# Redesigning a minibinder against a PRC-barrel protein

The target is a PRC-barrel domain-containing protein from Mycolicibacterium.

Target sequence: MTEPSELAAAQAPAVALESVRVAGLLDGKRYAVLGVGMRSLDGSGEVPVVTIYNYTDDLAVEVLVDVEAREVLAVSAATAIPALAAAEQDRALDIVRRDGRLTESGVEVDTGTGNIVEEVNFGDPRHGHRLVDLRFGPRQHRVPTAFAVVDLSAEELVRVGLLPLES

Starting minibinder: SIIRETLKIFSESEDEEKREFAKEMIEFMQKYGITPGIVDAYIKQGGKLPIDPKATEQMKKLYEKYKELTQ

In silico complex, binder last:
Amino acid sequence: MTEPSELAAAQAPAVALESVRVAGLLDGKRYAVLGVGMRSLDGSGEVPVVTIYNYTDDLAVEVLVDVEAREVLAVSAATAIPALAAAEQDRALDIVRRDGRLTESGVEVDTGTGNIVEEVNFGDPRHGHRLVDLRFGPRQHRVPTAFAVVDLSAEELVRVGLLPLES
Amino acid sequence: SIIRETLKIFSESEDEEKREFAKEMIEFMQKYGITPGIVDAYIKQGGKLPIDPKATEQMKKLYEKYKELTQ
């Protein structure tokens, strides 16, 4: 009962990672597949687009794949910032957990949710890095009680702090 | 990043052509959201890494100038 597009999306990352063209951008680097989308090609219907982030070089790579032919159709550097992937949020939370300061302050680190930081000054040494802004708080409260900024490119906790509750 | 360090050096250079290149490259990067990582990868791939079509013509021009100034 698997739809053809679901099967193609499931197979696309392997096809992308086996490609020599993609290997030239990723060999020896820390990277992750962030996700698989679909893109319309004129005359060819929809094809999977594999988004890969290279944390070593801070490069987002988009790979268009023909899964049936097991071929890479195109490789490009993305200028659009990819959304935070679930695995990236988990890695960021692990960094905060291993640091320990928020846990010592009574923060439930498991409540953390993140967004990618998109606005960094050009002169900042972390400009172009994969930065995650995490907010923490009990799920019953809409106002977070703590924050953390994690640099996934450097694998560093950049900042942590508590946020005062509004009275 | 190779380009980040190059631009820092060029911005302080006594060579006016290098200073102007650094200004032009920074403005280009900011206009199109081109990161130092993209520029470094573009250079490593010999100017053949596809990028945003809107930026391609100017990236090619800046790459040729980069090669001239770093030779």

Nothing here was measured at the bench: all structures and effects on binding are a model's predictions.

## Round 1: G37D + L49F + D52Q

Binder G37, in helix 3, grazes target D57, D58 and L59. In a binder loop, L49 rests against target A77 and D52 brushes target T79.

The variant ranks far worse, so the starting design remains the baseline. No reliable binding arrangement emerges. An aspartate at position 37 may be repelled by the target's aspartates, and phenylalanine may fit poorly at 49, but the effects cannot be separated.

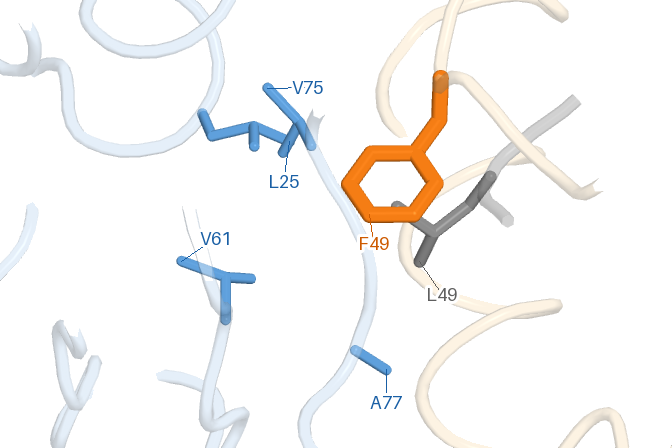
Binder swap L49F near target L25, V61, V75 and A77, with the old side chain gray, the new one orange and target residues blue. Each close-up shows one of several predicted models, with close polar atoms joined by dashes; only those that persist from model to model count as bonds in the text.

## Round 2: I26W + P50L + D52I

Binder I26, in helix 2, lies against target F122. Binder P50 meets target S76 and shares a backbone hydrogen bond with target A77, while binder D52 skims target T79.

Computed binding goes down sharply, and the model cannot place the binder with confidence. Tryptophan may be too bulky beside target F122, or two new hydrophobic side chains may reshape the loop.

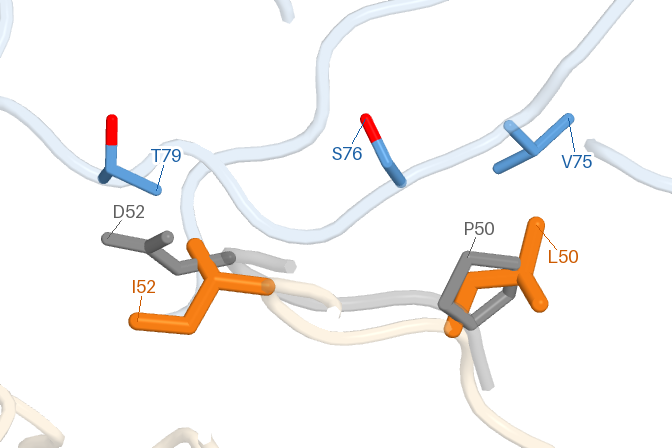
Binder swaps P50L + D52I with target V75, S76 and T79.

## Round 3: I26E + L49Q

Two hydrophobic binder residues turn polar: I26, which contacts target F122, and L49, which contacts target A77.

The pair is predicted to be severely damaging. There is no dependable complex to inspect, though glutamine is plausibly a poor substitute for leucine against a nonpolar spot on a target strand.

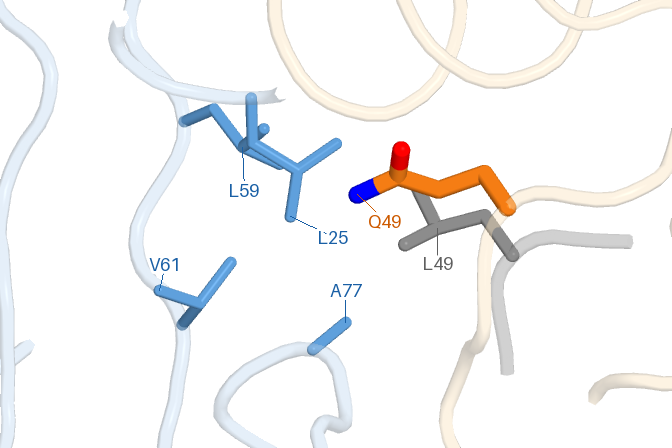
Binder swap L49Q among target L25, L59, V61 and A77.

## Round 4: Q30R + D52L

Binder Q30 leans on target F122 from helix 2, and binder D52 has only marginal contact with target T79.

The modelled interaction gets much weaker. Binder R30 hardly reaches target F122, and binder L52 engages target T79 no more than the aspartate did. These small changes explain little of the drop; perhaps the aspartate helps the loop hold its shape.

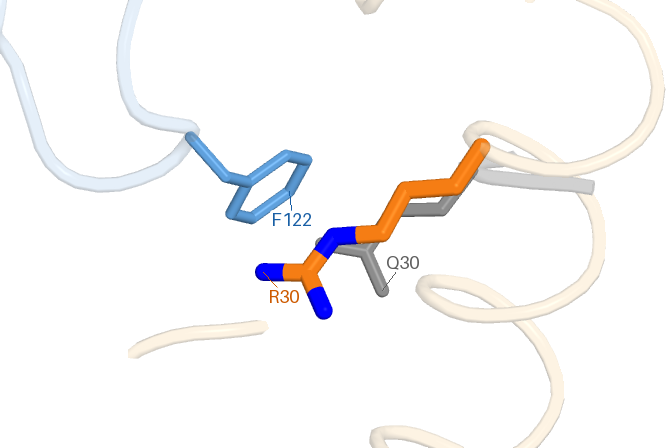
Binder swap Q30R beside target F122.

## Round 5: R4S + Y32F

From helix 1, binder R4 donates a hydrogen bond to the backbone of target H127. Binder Y32, in helix 2, lightly touches target T79.

This design is inferior by the score and is dropped. Binder S4 has no lasting target contact, while F32 keeps the faint one tyrosine had. Serine is probably too short to reach the target loop, although losing the tyrosine hydroxyl could also matter.

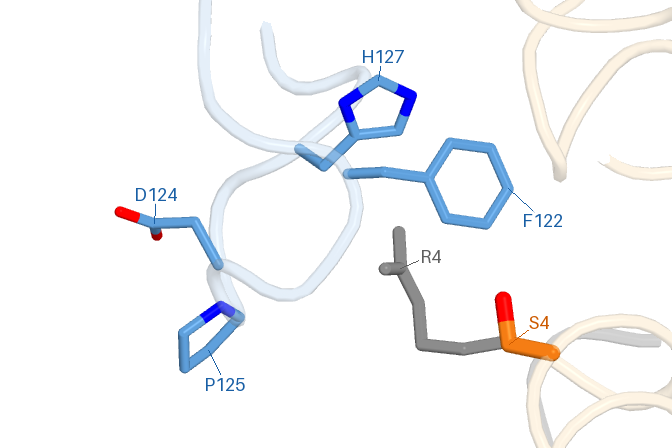
Binder swap R4S near target F122, D124, P125 and H127.

## Round 6: Q30K + A41V

Binder Q30 sits against target F122, and binder A41, in helix 3, against target L59.

Computed binding goes up, and both swaps enter the baseline. Binder V41 contacts target D57 as well as L59, whereas binder K30 only grazes target F122. Elsewhere, binder R4 gains contact with target P125, and binder I38 loses target T79. Valine may fill the space over target L59 a little more fully, but neither swap can be credited alone.

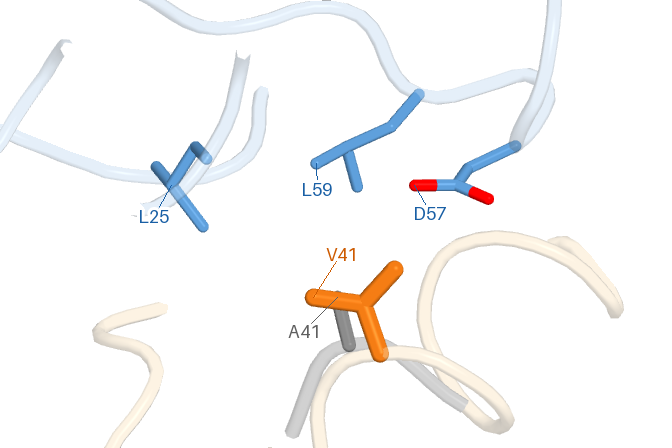
Binder swap A41V with target L25, D57 and L59.

## Round 7: I26Q + G37K

Binder I26 abuts target F122, and binder G37 lies just within reach of target D57, D58 and L59.

The result ranks far below the baseline, with no trustworthy placement on the target. Lysine might seem a natural partner for the two aspartates, but the helix may pass too close here to admit a side chain. The glutamine could also contribute.

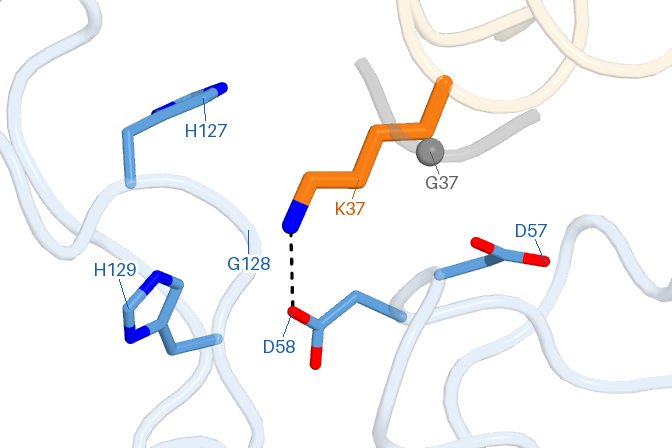
Binder swap G37K near target D57, D58, H127 and G128.

## Round 8: K8G + L49M

Binder K8, in helix 1, has no consistent target contact. Binder L49 now nestles against target L25 and A77.

Together the swaps are predicted to be highly damaging. Binder M49 keeps both partners and G8 has none, but binder I38 loses target L59. Glycine may destabilize helix 1, or flexible methionine may seat the binder differently from branched leucine.

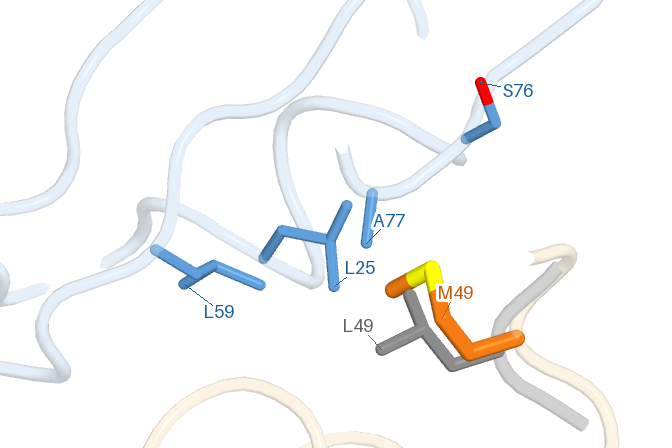
Binder swap L49M among target L25, L59, S76 and A77.

## Round 9: I26E + K30E + P50K

Binder I26 presses on target F122, which binder K30 only brushes. Binder P50 covers target V75 and S76 and bonds to the backbone of target A77.

Computed binding goes down steeply, yet the contacts change little. Binder E26 and E30 meet target F122 much as before, and binder K50 gives up only target V75. The contacts do not account for the loss; the charge reversal at 30 or the new positive charge at 50 might.

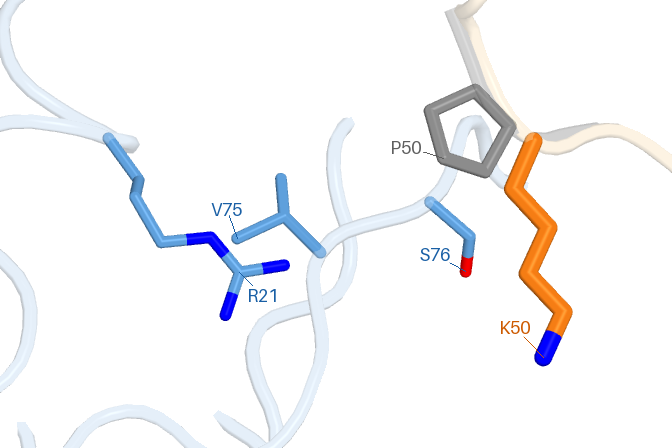
Binder swap P50K near target R21, V75 and S76.

## Round 10: M29I + V41E

Binder M29, in helix 2, is another partner of target F122. Binder V41 rests on target D57 and L59.

By the score, the variant is far inferior. Binder I29 retains target F122, while binder E41 touches target L25 and L59 but brings its negative charge near target D57. That repulsion is a likely cost. Binder R4 also loses target P125, and binder I38 loses target L59. New hydrogen bonds, from binder T35 to the target D58 backbone and between binder D52 and target T79, do not compensate.

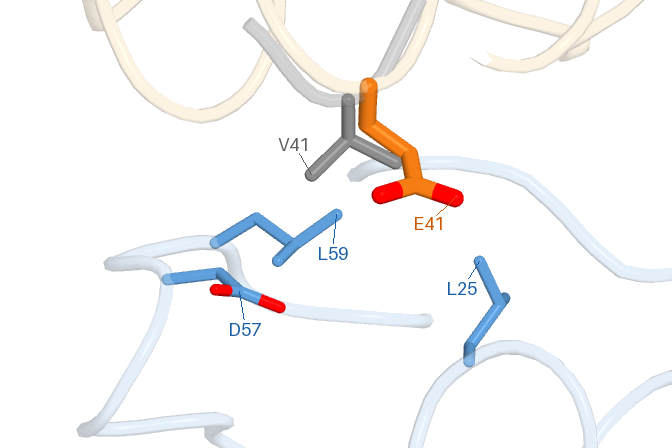
Binder swap V41E with target L25, D57 and L59.

## Round 11: K8N + M29W + P36I

Binder K8 has no regular target partner, and binder M29 adjoins target F122. Binder P36, at the start of helix 3, lies on target H127.

The modelled interaction becomes far weaker, and the binder's position is uncertain. Tryptophan could crowd target F122, and removing a proline, which suits a first helical turn, could disturb helix 3.

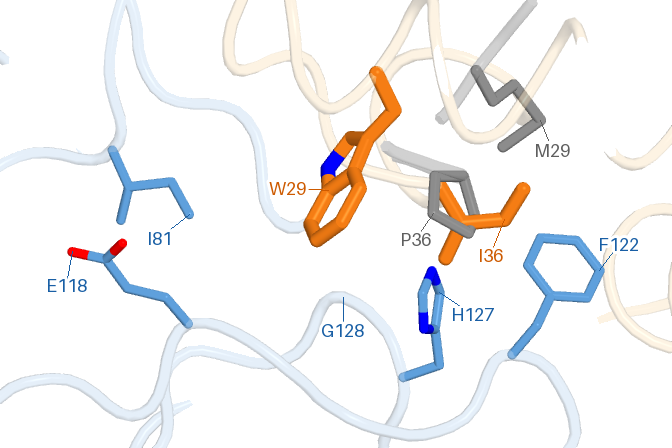
Binder swaps M29W + P36I near target I81, E118, F122 and H127.

## Round 12: V41M + L49V

Binder V41, touching target D57 and L59, is lengthened. Binder L49, touching target L25 and A77, is shortened.

This combination ranks much worse and yields no convincing complex. Both positions stay hydrophobic, which suggests that size and shape matter at one or both.

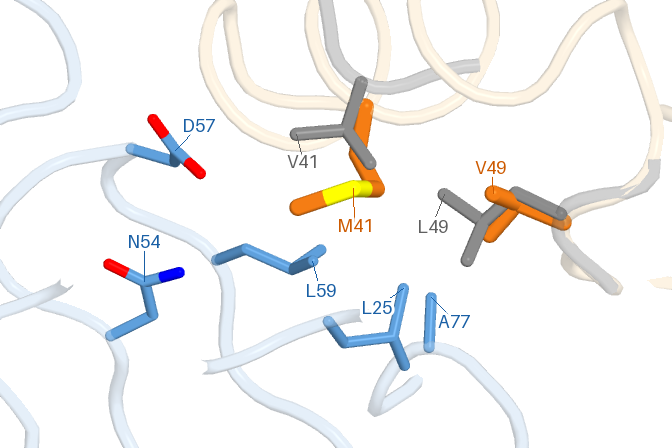
Binder swaps V41M + L49V among target L25, D57, L59 and A77.

## Round 13: R4K + S11E + V41A

Binder R4 contacts target P125 and bonds to the target H127 backbone, while binder S11, also in helix 1, makes no stable contact. Binder V41, on target D57 and L59, reverts to alanine.

The swaps are predicted to be tolerated, ranking about level with the baseline, which is kept. Binder K4 bonds to the target P125 backbone, binder A41 keeps only target L59, and binder I38 regains target T79. Lysine apparently can replace arginine as a donor, and valine may not be essential, though opposing effects could be cancelling.

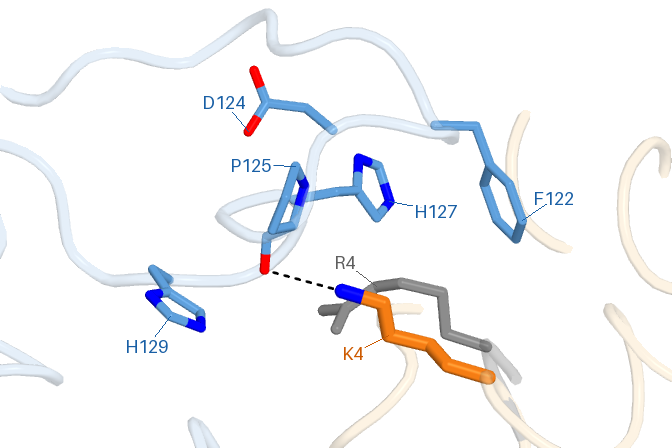
Binder swap R4K near target F122, D124, P125 and H127.

## Round 14: T35R + G37N + Q45H

All three binder residues make only glancing contact: loop residue T35 with target D58, G37 with target D57 through L59, and Q45, in helix 3, with target G24 and L25.

Computed binding goes far down, leaving no well-defined arrangement. Light contact need not mean spare room: asparagine at 37 or arginine at 35 may obstruct a close approach.

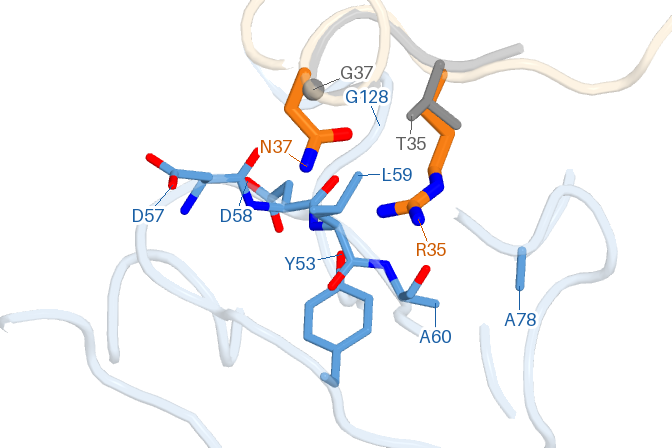
Binder swaps G37N + T35R, laid onto the earlier design's pose, near target D57, D58 and L59.

## Round 15: R4K + I26E + P50E

Binder R4 engages target P125 and H127, and binder I26 meets target F122. Binder P50 lies along target V75 and S76, with its backbone bond to target A77.

The trio is predicted to be advantageous and becomes part of the baseline. Binder K4 hydrogen-bonds to the backbone of target F122 and D124. Binder E26 still lies against target F122, and binder E50 keeps target S76 and the A77 bond, which needs no particular side chain.

Lysine may hold the target loop better, or the added negative charge may help; no swap is isolated. Since I26E also appeared in rounds 3 and 9, those losses probably arose from its companions.

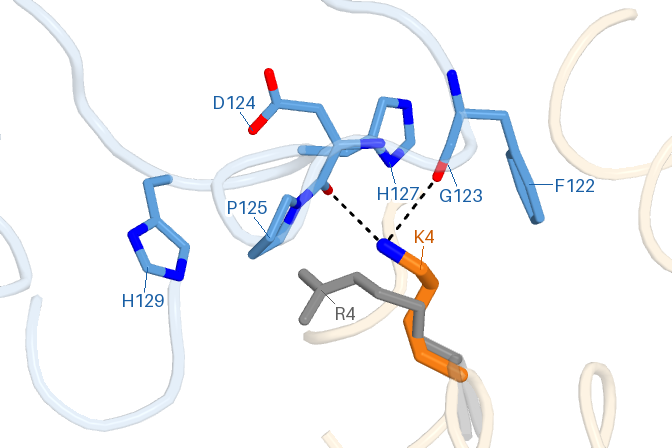
Binder swap R4K with target F122, G123, D124, P125 and H127.

## Round 16: G37H + V41I + E50S

Binder G37 skirts target D57 through L59, and binder V41 bears on target D57 and L59. Binder E50 contacts target S76 and the A77 backbone.

The design is greatly inferior by the score and cannot be positioned reliably. Crowding at 37 would fit the earlier swaps there, though the larger isoleucine or the lost glutamate may add to it.

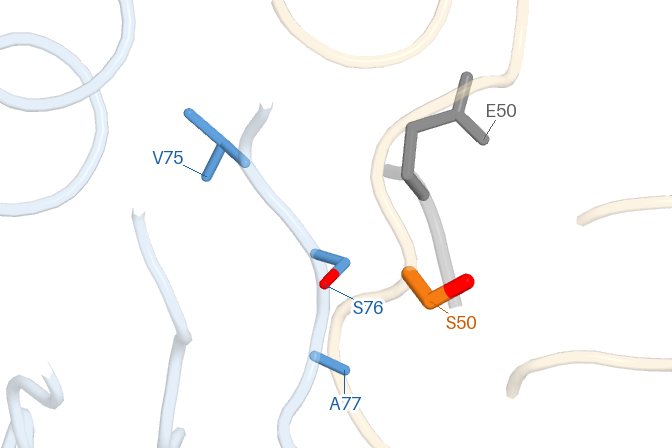
Binder swap E50S beside target V75, S76 and A77.

## Round 17: K30E + D52N

In this baseline binder K30 rests against target F122, while binder D52 faintly touches target A77 and T79.

The modelled interaction gets markedly weaker, with no credible complex, and the baseline stands. Glutamate at 30 and removal of D52 have each accompanied large losses before, so either could be responsible.

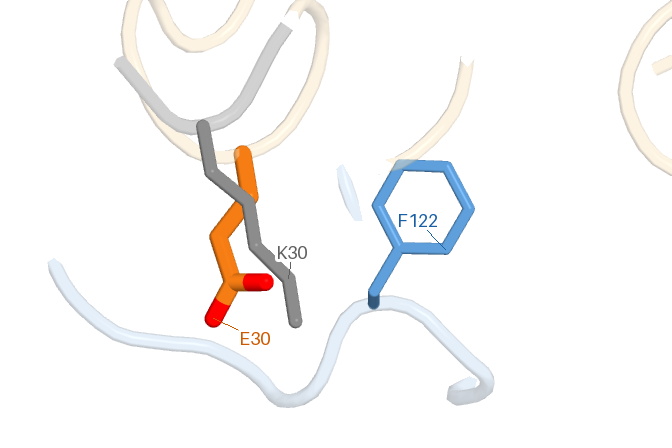
Binder swap K30E, laid onto the earlier design's pose, beside target F122.

## What this target wants from a binder

The best design comes from round 15. It carries R4K + I26E + Q30K + A41V + P50E and ranks far better than the start.

Final sequence: SIIKETLKIFSESEDEEKREFAKEMEEFMKKYGITPGIVDVYIKQGGKLEIDPKATEQMKKLYEKYKELTQ

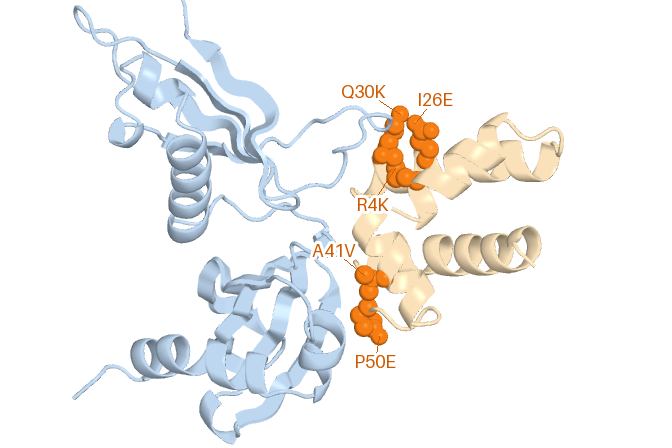
The whole final complex, with the target pale blue, the binder pale orange and side chains that differ from the start as orange spheres.

At the target loop from F122 to H127, the predictions favor a long hydrogen-bond donor at binder position 4, lysine or arginine, to reach the backbone. Binder L7, E26, M29 and K30 gather around target F122, and binder P36 meets target H127. Charged residues can serve at 26 and 30, probably by laying their carbon stems against the aromatic ring.

Around target L25, L59 and A77, the predictions favor modestly sized hydrophobic residues on the binder: I38, valine or alanine at 41, and leucine at 49. Binder position 50 supplies a backbone hydrogen bond to target A77 and accommodates proline or glutamate.

The predictions also favor leaving binder G37, L49 and D52 alone, since every variant that changes one ranks far worse. They argue against serine at 4, tryptophan at 26, replacing M29, glutamate at 30, and anything larger than valine at 41, particularly an acid near target D57. Every round combines swaps, so these cautions are inferred from groups of changes and are firmest where the pattern repeats.